# TssJ and a three-helix minibinder: a residue-by-residue walk through one design run

Target, TssJ from Candidatus Paracaedibacteraceae (possibly one domain of it): MRHFLSVLSATVIMASCTPDAVTSAASLSVAKVWLQEVQFNVAQNMNENAPVSVKVVIVHDADLYKKMGKLTAAQYFDQEANLQADHAGQFEVFSAEIVPGQKNDPLPVDPSDVNAVGIWVFGRYASPGPHRQKIGTDRIVQLEMLKKDFKVKTIKP

Starting binder, 71 residues: MSRLYRVYWRLREIYRRRYGPEARALVREVLRARGYTNWGTLEEVRDAYRELLRLRGFGEIVAAVEREEAA

A model of the two together, with the target as the first chain:
Amino acid sequence: MRHFLSVLSATVIMASCTPDAVTSAASLSVAKVWLQEVQFNVAQNMNENAPVSVKVVIVHDADLYKKMGKLTAAQYFDQEANLQADHAGQFEVFSAEIVPGQKNDPLPVDPSDVNAVGIWVFGRYASPGPHRQKIGTDRIVQLEMLKKDFKVKTIKP
Amino acid sequence: MSRLYRVYWRLREIYRRRYGPEARALVREVLRARGYTNWGTLEEVRDAYRELLRLRGFGEIVAAVEREEAA
């Protein structure tokens, strides 16, 4: 019943310009958050020698998850206070300030609700670009913090 | 790793061994009681586990962990 196998049928979501994404509004499945920790590997020239704010966002609502997937990091940071006011209880945020040239502690991910639709990571770089990445089911990831963007690397699946 | 991270890890492991995965569910509740909402820096999460352990009567264990990691 609960396992159900049929739950995964949502994999047929299609991105279509015609129309609208009405048919692709199939619900995103809620799944266990496996992520425990985000590590940082920081290039000496990260963000052209300026700090980057990183936020790991655990999202518990499907519409909010899709909305956040359309935001750049700059937009997310600018809108976060309004999102917290409008969507209280629908997401949790784990935050770190990453500084080039220093050791940066890992960021624990320890949500109050381990059932989520998905996880976004935003890194507020100065350069243009989304600066947004998905995290799936890995238990430990490392963010490779580069000059103008970051990448996600699996450490422990 | 910093003292902050080592204290966090030790307090978290002590709490989780005694109370299982529910430790994750209580962190947000403690943060809200302390006036935080969707905020979870390393420092705040460490503080949440310290408070959880103190409320459960393990204040001396918390003090011992913090003293040991200060060395």

TssJ is the outer-membrane lipoprotein of the type VI secretion system. The site combines the edge of a strand (Phe91 to Ser95, with Glu37 nearby) and a loop running from Asp105 to Asp113. That loop is rich in proline and aspartate, so it offers both greasy surface and negative charge.

The starting binder meets it with three helices and a connecting loop. From helix 1, Tyr5 hydrogen-bonds to the target's Glu37 and packs against Pro106, while Tyr8 covers Pro108. Arg24 on helix 2 forms a salt bridge with Asp110. Leu42 on helix 3 sits against Asp105 and Pro108, and the binder's Gly40 pairs backbone to backbone with Val93.

Every structure and every outcome here was computed, none was measured, and whether any of these designs really binds is unknown. Each variant was made from the best design so far and compared with it.

## 1. Arg24 and Asn38

This variant put tyrosine in place of Arg24 and valine in place of Asn38. Together the swaps were predicted to impair binding, and the starting design stayed the best. Arg24 had held a salt bridge with the target's Asp110 and packed on Val114, while the side chain of Asn38 hydrogen-bonded to the backbone of Phe91. The variant's pose was too uncertain to read new contacts from. Both swaps removed polar groups that had partners, which may be the reason, but the pair can't be separated here.

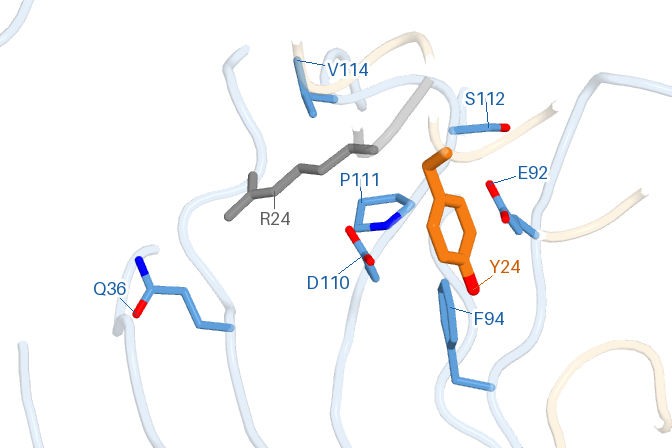
Tyrosine in place of the binder's Arg24 (old side chain gray, new one orange), with the target's Glu92, Asp110 and Ser112 among the residues in blue. Dashes in these pictures mark polar contacts in a single prediction; some don't hold up in repeat predictions, and the text doesn't count them.

## 2. Leu52

Here alanine took the place of Leu52 on helix 3. The variant was predicted to bind more tightly and became the best design so far. Neither side chain had a steady contact with the target, and the one change elsewhere was a loss: Arg24 no longer packed on Val114. The contacts therefore don't explain the gain. An effect within the binder itself is possible, since alanine suits helices well, but that is a guess.

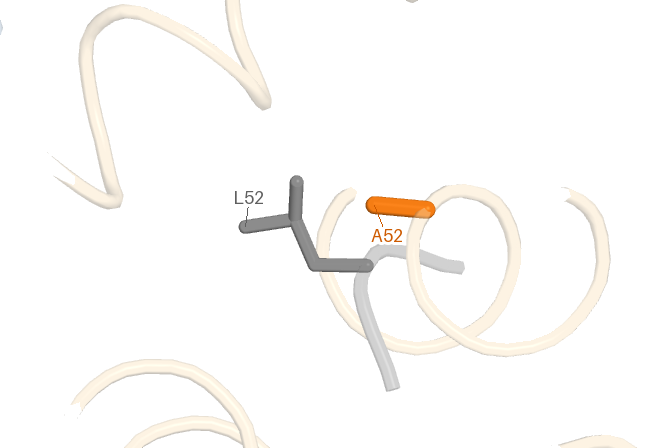
Alanine in place of the binder's Leu52, with no target residue close enough to be drawn.

## 3. Tyr5

Arginine in place of Tyr5, on helix 1, was predicted to be damaging, so the Ala52 design remained the best. Tyr5 had hydrogen-bonded to the target's Glu37 and packed on Pro106. No reliable pose came out for the arginine version, so its contacts are unknown. The likeliest loss is the aromatic ring, which suits a proline surface.

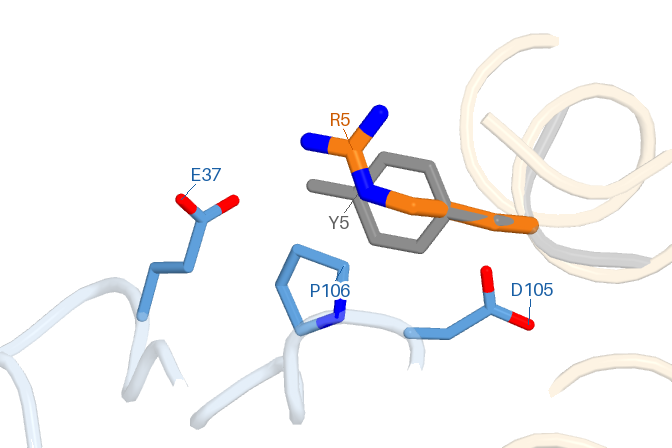
Arginine in place of the binder's Tyr5, laid onto the earlier design's pose, near the target's Glu37, Asp105 and Pro106.

## 4. Val45

The swap was glutamine in place of Val45 on helix 3. Predicted binding was much stronger, and this variant became the best design so far. Val45 had made no steady contact with the target; Gln45 made light ones with Phe94, Leu107 and Pro108. Elsewhere, Tyr5 now also packed on Pro108, and Asn38 packed on Glu92 and hydrogen-bonded to the backbone of Val93. Against that, Arg24 lost its packing on Pro111 and Tyr49 its hydrogen bond to Asp110. A longer, polar side chain probably suits this mixed surface better, though such light contacts hardly account for so large a gain.

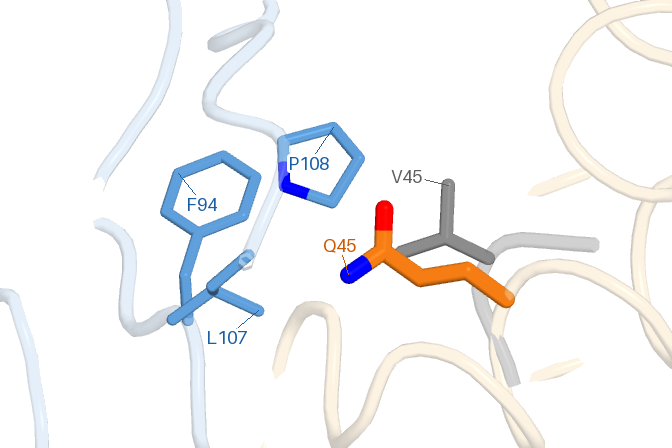
Glutamine in place of the binder's Val45, near the target's Phe94, Leu107 and Pro108.

## 5. Tyr5 again

Arginine in place of Tyr5 was tried once more, now alongside Gln45. It was predicted to bind far more weakly, and was not kept. This time the pose was readable. Arg5 formed a salt bridge with the target's Glu37 and still packed on Pro106, but the packing on Pro108 was gone. Gln45 even gained contacts with Phe94 and the backbone of Pro108. The new charge pair evidently didn't make up for the loss, perhaps because the ring had covered the prolines better.

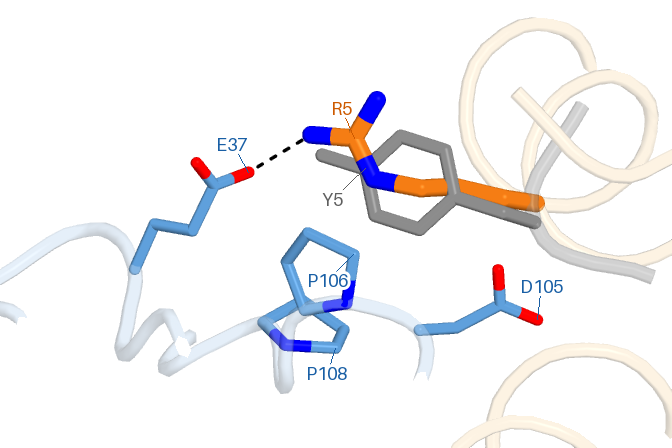
Arginine in place of the binder's Tyr5, near the target's Glu37, Pro106 and Pro108.

## 6. Tyr5 and Thr41

Lysine replaced Tyr5 and glutamine replaced Thr41 in the loop before helix 3. The pair was predicted to be strongly damaging, and the Gln45 design stayed in front. Lys5 kept a salt bridge with the target's Glu37 but lost both prolines. Gln41 reached further than threonine had, packing on Ala96 and hydrogen-bonding to the backbone of Glu97. The whole pose shifted, and Ser2, Arg24 and Arg28 each lost a hydrogen bond. Losing the ring at position 5 fits the result, but the share of each swap is unknown.

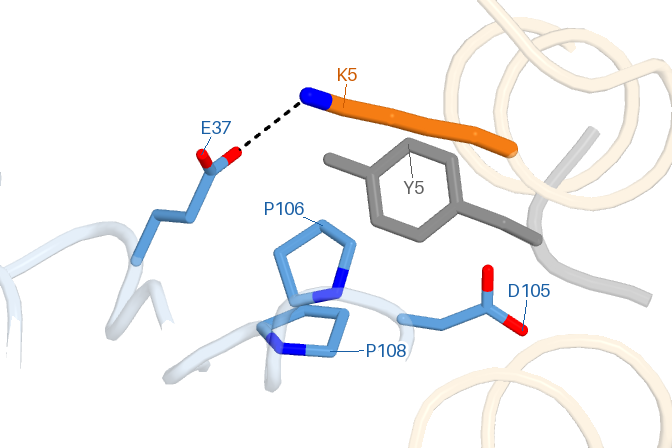
Lysine in place of the binder's Tyr5, near the target's Glu37, Pro106 and Pro108.

## 7. Arg28 and Leu42

Leucine went in for Arg28 and isoleucine for Leu42. Predicted binding was far weaker, and the variant was dropped. Arg28 had hydrogen-bonded to the target's Ser112, where Leu28 made only slight contact. Ile42 kept Pro108 but lost Asp105. Trading a polar side chain for a greasy one beside a serine is a plausible cause; the change of shape at 42 is another.

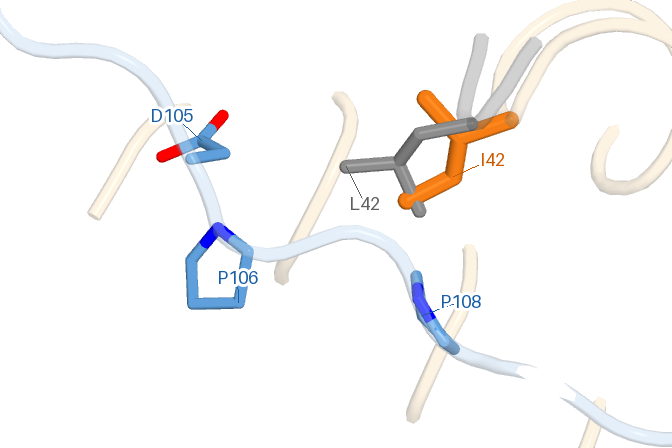
Isoleucine in place of the binder's Leu42, near the target's Asp105, Pro106 and Pro108.

## 8. Trp9

Glutamate in place of Trp9, on helix 1, was predicted to impair binding, so the best design so far didn't change. Trp9 had touched the target's Pro108 only lightly, and Glu9 made no steady contact at all. Around it, Arg24 moved its salt bridge from Asp110 to Glu92, and Arg28 lost Ser112. A negative charge is probably a poor fit for a site already rich in acidic residues.

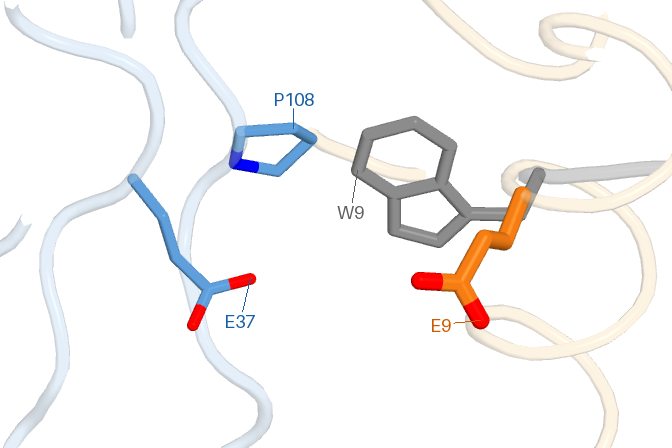
Glutamate in place of the binder's Trp9, near the target's Glu37 and Pro108.

## 9. Tyr8

Isoleucine stood in for Tyr8. This swap was predicted to be severely damaging and was not carried forward. Tyr8 had packed on the target's Pro108, and the variant gave no pose firm enough to show what Ile8 does instead. Isoleucine is greasy too, so the aromatic ring may be what matters here.

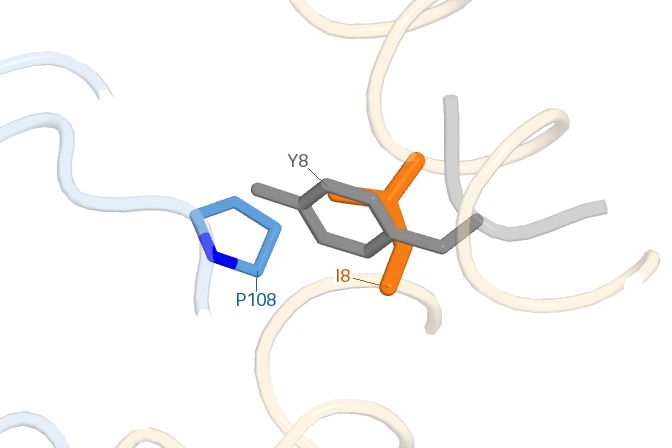
Isoleucine in place of the binder's Tyr8, near the target's Pro108.

## 10. Arg24 alone

Tyrosine in place of Arg24 came back, this time without a partner. It was predicted to bind much more weakly, and the Gln45 design held its place. Arg24 had combined a salt bridge to the target's Asp110 with hydrogen bonds to the backbone of Asp110 and Pro111. Tyr24 still packed on Asp110 and Ser112, but the pose shifted and Arg12, Arg28 and Asn38 lost contacts. The missing positive charge beside an aspartate is the simplest explanation.

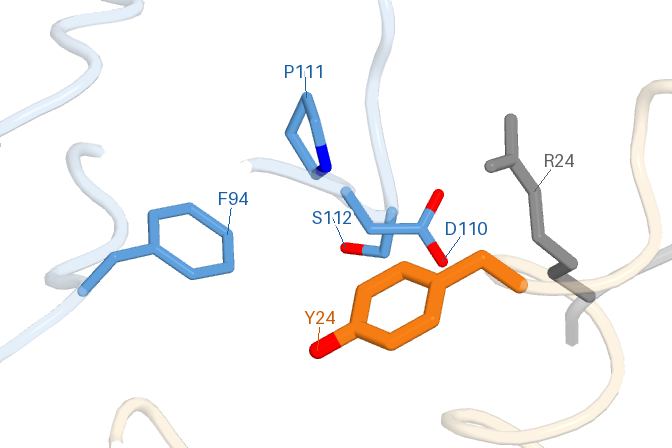
Tyrosine in place of the binder's Arg24, with the old binder laid onto the new pose, near the target's Asp110, Pro111 and Ser112.

## 11. Leu42

With arginine in place of Leu42, predicted binding was far weaker, and the swap was rejected. On paper Arg42 looks busy: it hydrogen-bonded to the backbone of the target's Asp105 and Pro106 and still packed on Pro108. The contacts alone don't explain the drop. Perhaps this spot favors a compact greasy side chain over a long charged one.

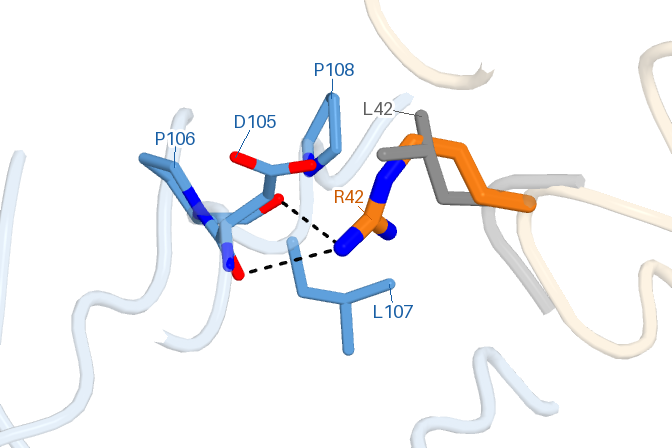
Arginine in place of the binder's Leu42, near the target's Asp105, Pro106 and Pro108.

## 12. Thr37 and Trp39

This variant carried arginine in place of Thr37 and tyrosine in place of Trp39, both in the loop before helix 3. It was predicted to bind more weakly and was set aside. Arg37 gained packing on the target's Gln84. Trp39 had hydrogen-bonded to Glu92, paired with the backbone of Val93 and packed on Phe94; Tyr39 kept only light contacts. Arg16 also lost its salt bridge with Asp110. The smaller ring may cover less of the strand, though the swaps were not tested apart.

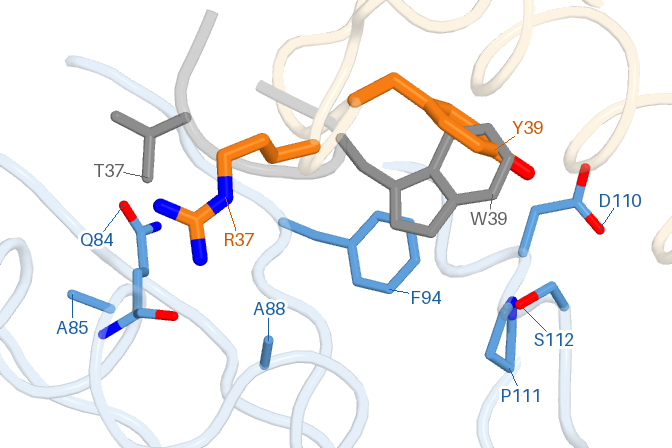
Tyrosine in place of the binder's Trp39 and arginine in place of Thr37, near the target's Gln84, Phe94 and Asp110.

## 13. Trp9 and Arg12

Proline replaced Trp9 and tyrosine replaced Arg12. The pair was predicted to be badly damaging, leaving the best design so far as it was. Trp9 had touched the target's Pro108, and Arg12 had formed a salt bridge with Asp110. The variant had no dependable pose. Proline tends to disrupt a helix, and tyrosine can't replace arginine's charge; either could be to blame.

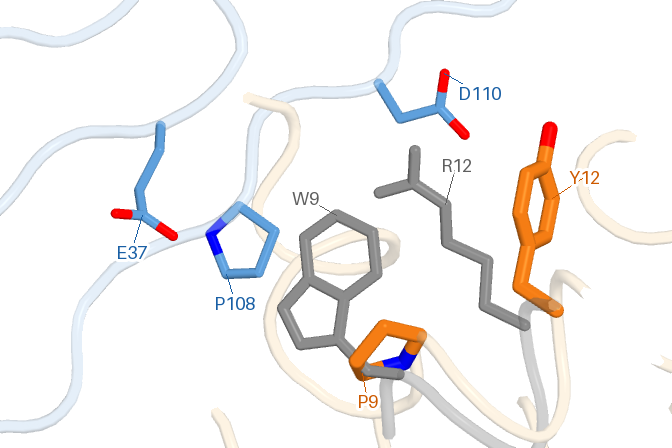
Tyrosine in place of the binder's Arg12 and proline in place of Trp9, laid onto the earlier design's pose, near the target's Glu37, Pro108 and Asp110.

## 14. Arg28

Methionine in place of Arg28, a single swap on helix 2, was predicted to impair binding and went no further. The hydrogen bond to the target's Ser112 gave way to simple packing on the same residue. Trp39, Gln45 and Tyr49 gained contacts, while Tyr5 lost Pro108 and Arg24 lost its bond to the backbone of Asp110. A polar, positive side chain probably suits this stretch better than a greasy one.

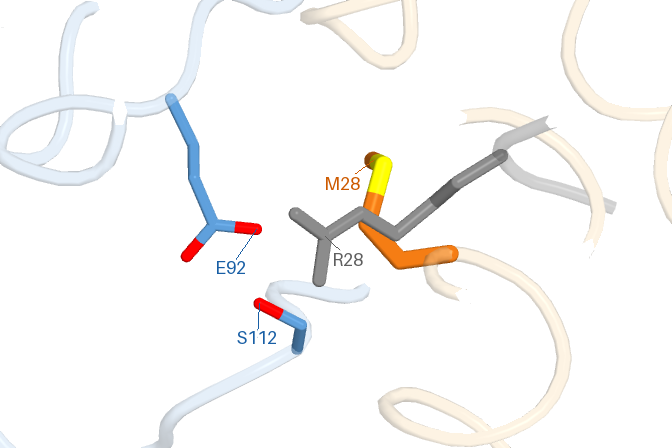
Methionine in place of the binder's Arg28, near the target's Glu92 and Ser112.

## 15. Leu42 again

Phenylalanine in place of Leu42 was predicted to weaken binding greatly, and the Gln45 design stayed the best. Phe42 still packed on the target's Pro108 but lost Asp105. Arg28 lost its hydrogen bond to Ser112, even as Trp39, Gln45 and Tyr49 gained contacts. The larger ring may simply be too big for this position.

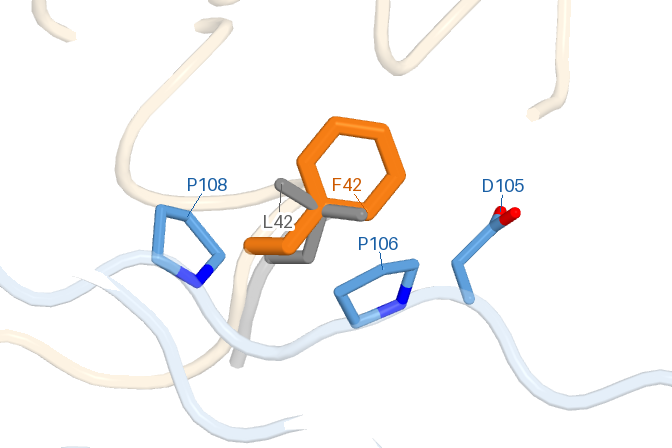
Phenylalanine in place of the binder's Leu42, near the target's Asp105, Pro106 and Pro108.

## 16. Arg16 and Arg28

Glutamate took over from Arg16 and alanine from Arg28. Predicted binding was weaker, and neither swap was kept. Arg16 had formed a salt bridge with the target's Asp110; Glu16 set a like charge close to it. Ala28 only grazed Ser112, without the earlier hydrogen bond. Repulsion at Asp110 is a likely contributor, but the two effects can't be divided.

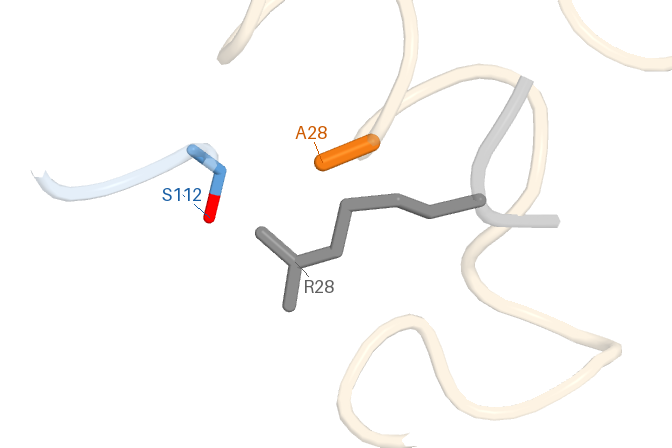
Alanine in place of the binder's Arg28, near the target's Ser112.

## 17. Tyr15 and Pro21

Leucine was placed at Tyr15 and histidine at Pro21. The combination was predicted to improve binding, and it became the best design so far. Position 15 had no steady contact before or after, and His21 only brushed the target's Asp113. Arg24 gained a salt bridge with Glu92 and Thr37 a backbone pairing with Val93, while Tyr5, Arg28 and Asn38 each lost a contact. A histidine near an aspartate is reasonable chemistry, but nothing here shows which swap helped.

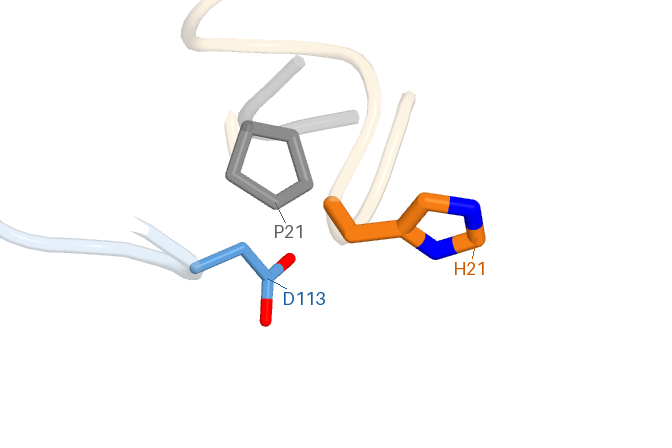
Histidine in place of the binder's Pro21, near the target's Asp113.

## 18. Trp9 to another aromatic

Tyrosine in place of Trp9 was predicted to be tolerated, with binding about unchanged, so the previous design was retained. Tyr9 still packed on the target's Pro108 and added a hydrogen bond to Glu37. Arg24 lost its packing on Ser112, and Trp39 lost Asp110. Keeping an aromatic ring against the proline probably explains the even result.

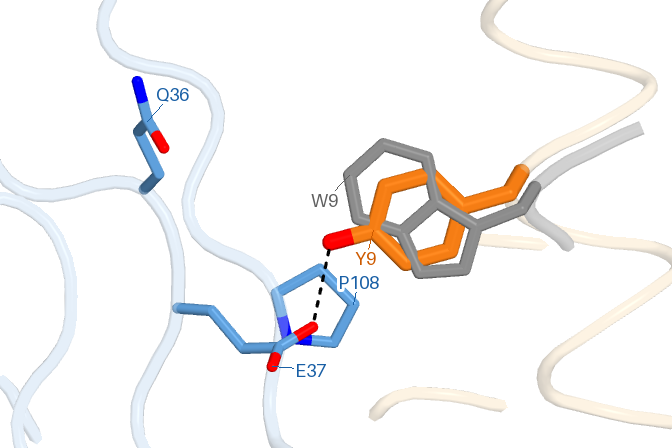
Tyrosine in place of the binder's Trp9, near the target's Gln36, Glu37 and Pro108.

## 19. Leu4

Isoleucine in place of Leu4, on helix 1, left predicted binding essentially level, and it was not adopted. Leu4 had only skimmed the target's Asp105, and Ile4 made no steady contact. Two greasy side chains of equal size at the rim of the interface would be expected to behave alike.

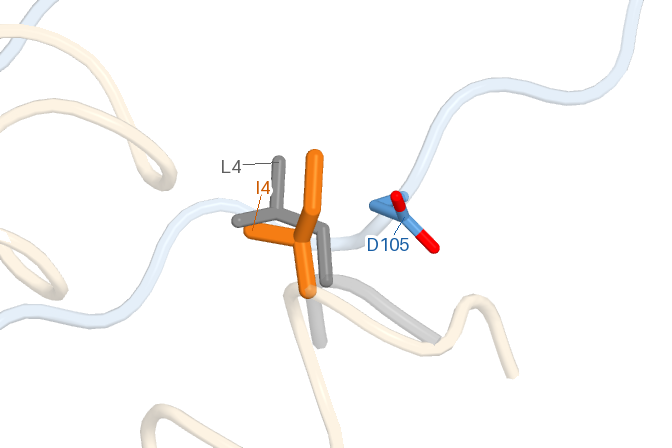
Isoleucine in place of the binder's Leu4, near the target's Asp105.

## The best design overall

The best of the run was the variant from section 17, which carries Leu15, His21, Gln45 and Ala52. It is predicted to bind far more tightly than the starting design.

Final binder: MSRLYRVYWRLREILRRRYGHEARALVREVLRARGYTNWGTLEEQRDAYREALRLRGFGEIVAAVEREEAA

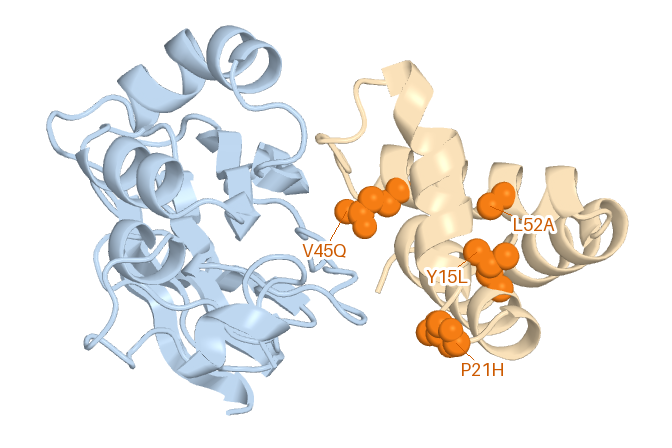
The whole final complex, target pale blue and binder pale orange, with the side chains that differ from the start as orange spheres.

## What this target wants from a binder

The predictions favor aromatic side chains on helix 1 against the target's Pro106 and Pro108. Tyr5 did not give way to arginine, nor to lysine in a paired variant, and Tyr8 did not give way to isoleucine. Position 9 accepted tyrosine for tryptophan, but not glutamate.

Around Asp110 they favor positive charge. Arg24 has the clearest case, having been tested alone; Arg12 and Arg16 point the same way, but only from paired swaps. Arg28, facing Ser112, also looks worth keeping, since methionine alone was predicted to be worse there.

On helix 3, position 42 wants leucine: arginine and phenylalanine were both predicted to be much worse, and isoleucine fared badly in a pair. Position 45 favors glutamine over valine. In the loop, Trp39 and its backbone pairing along the strand seem valuable, though that rests on one paired variant.

What to avoid is acidic side chains facing this acidic site, and trading aromatic cover on the prolines for charge alone. Some predicted gains, such as Ala52, came from positions without target contacts, so residues away from the interface deserve testing too.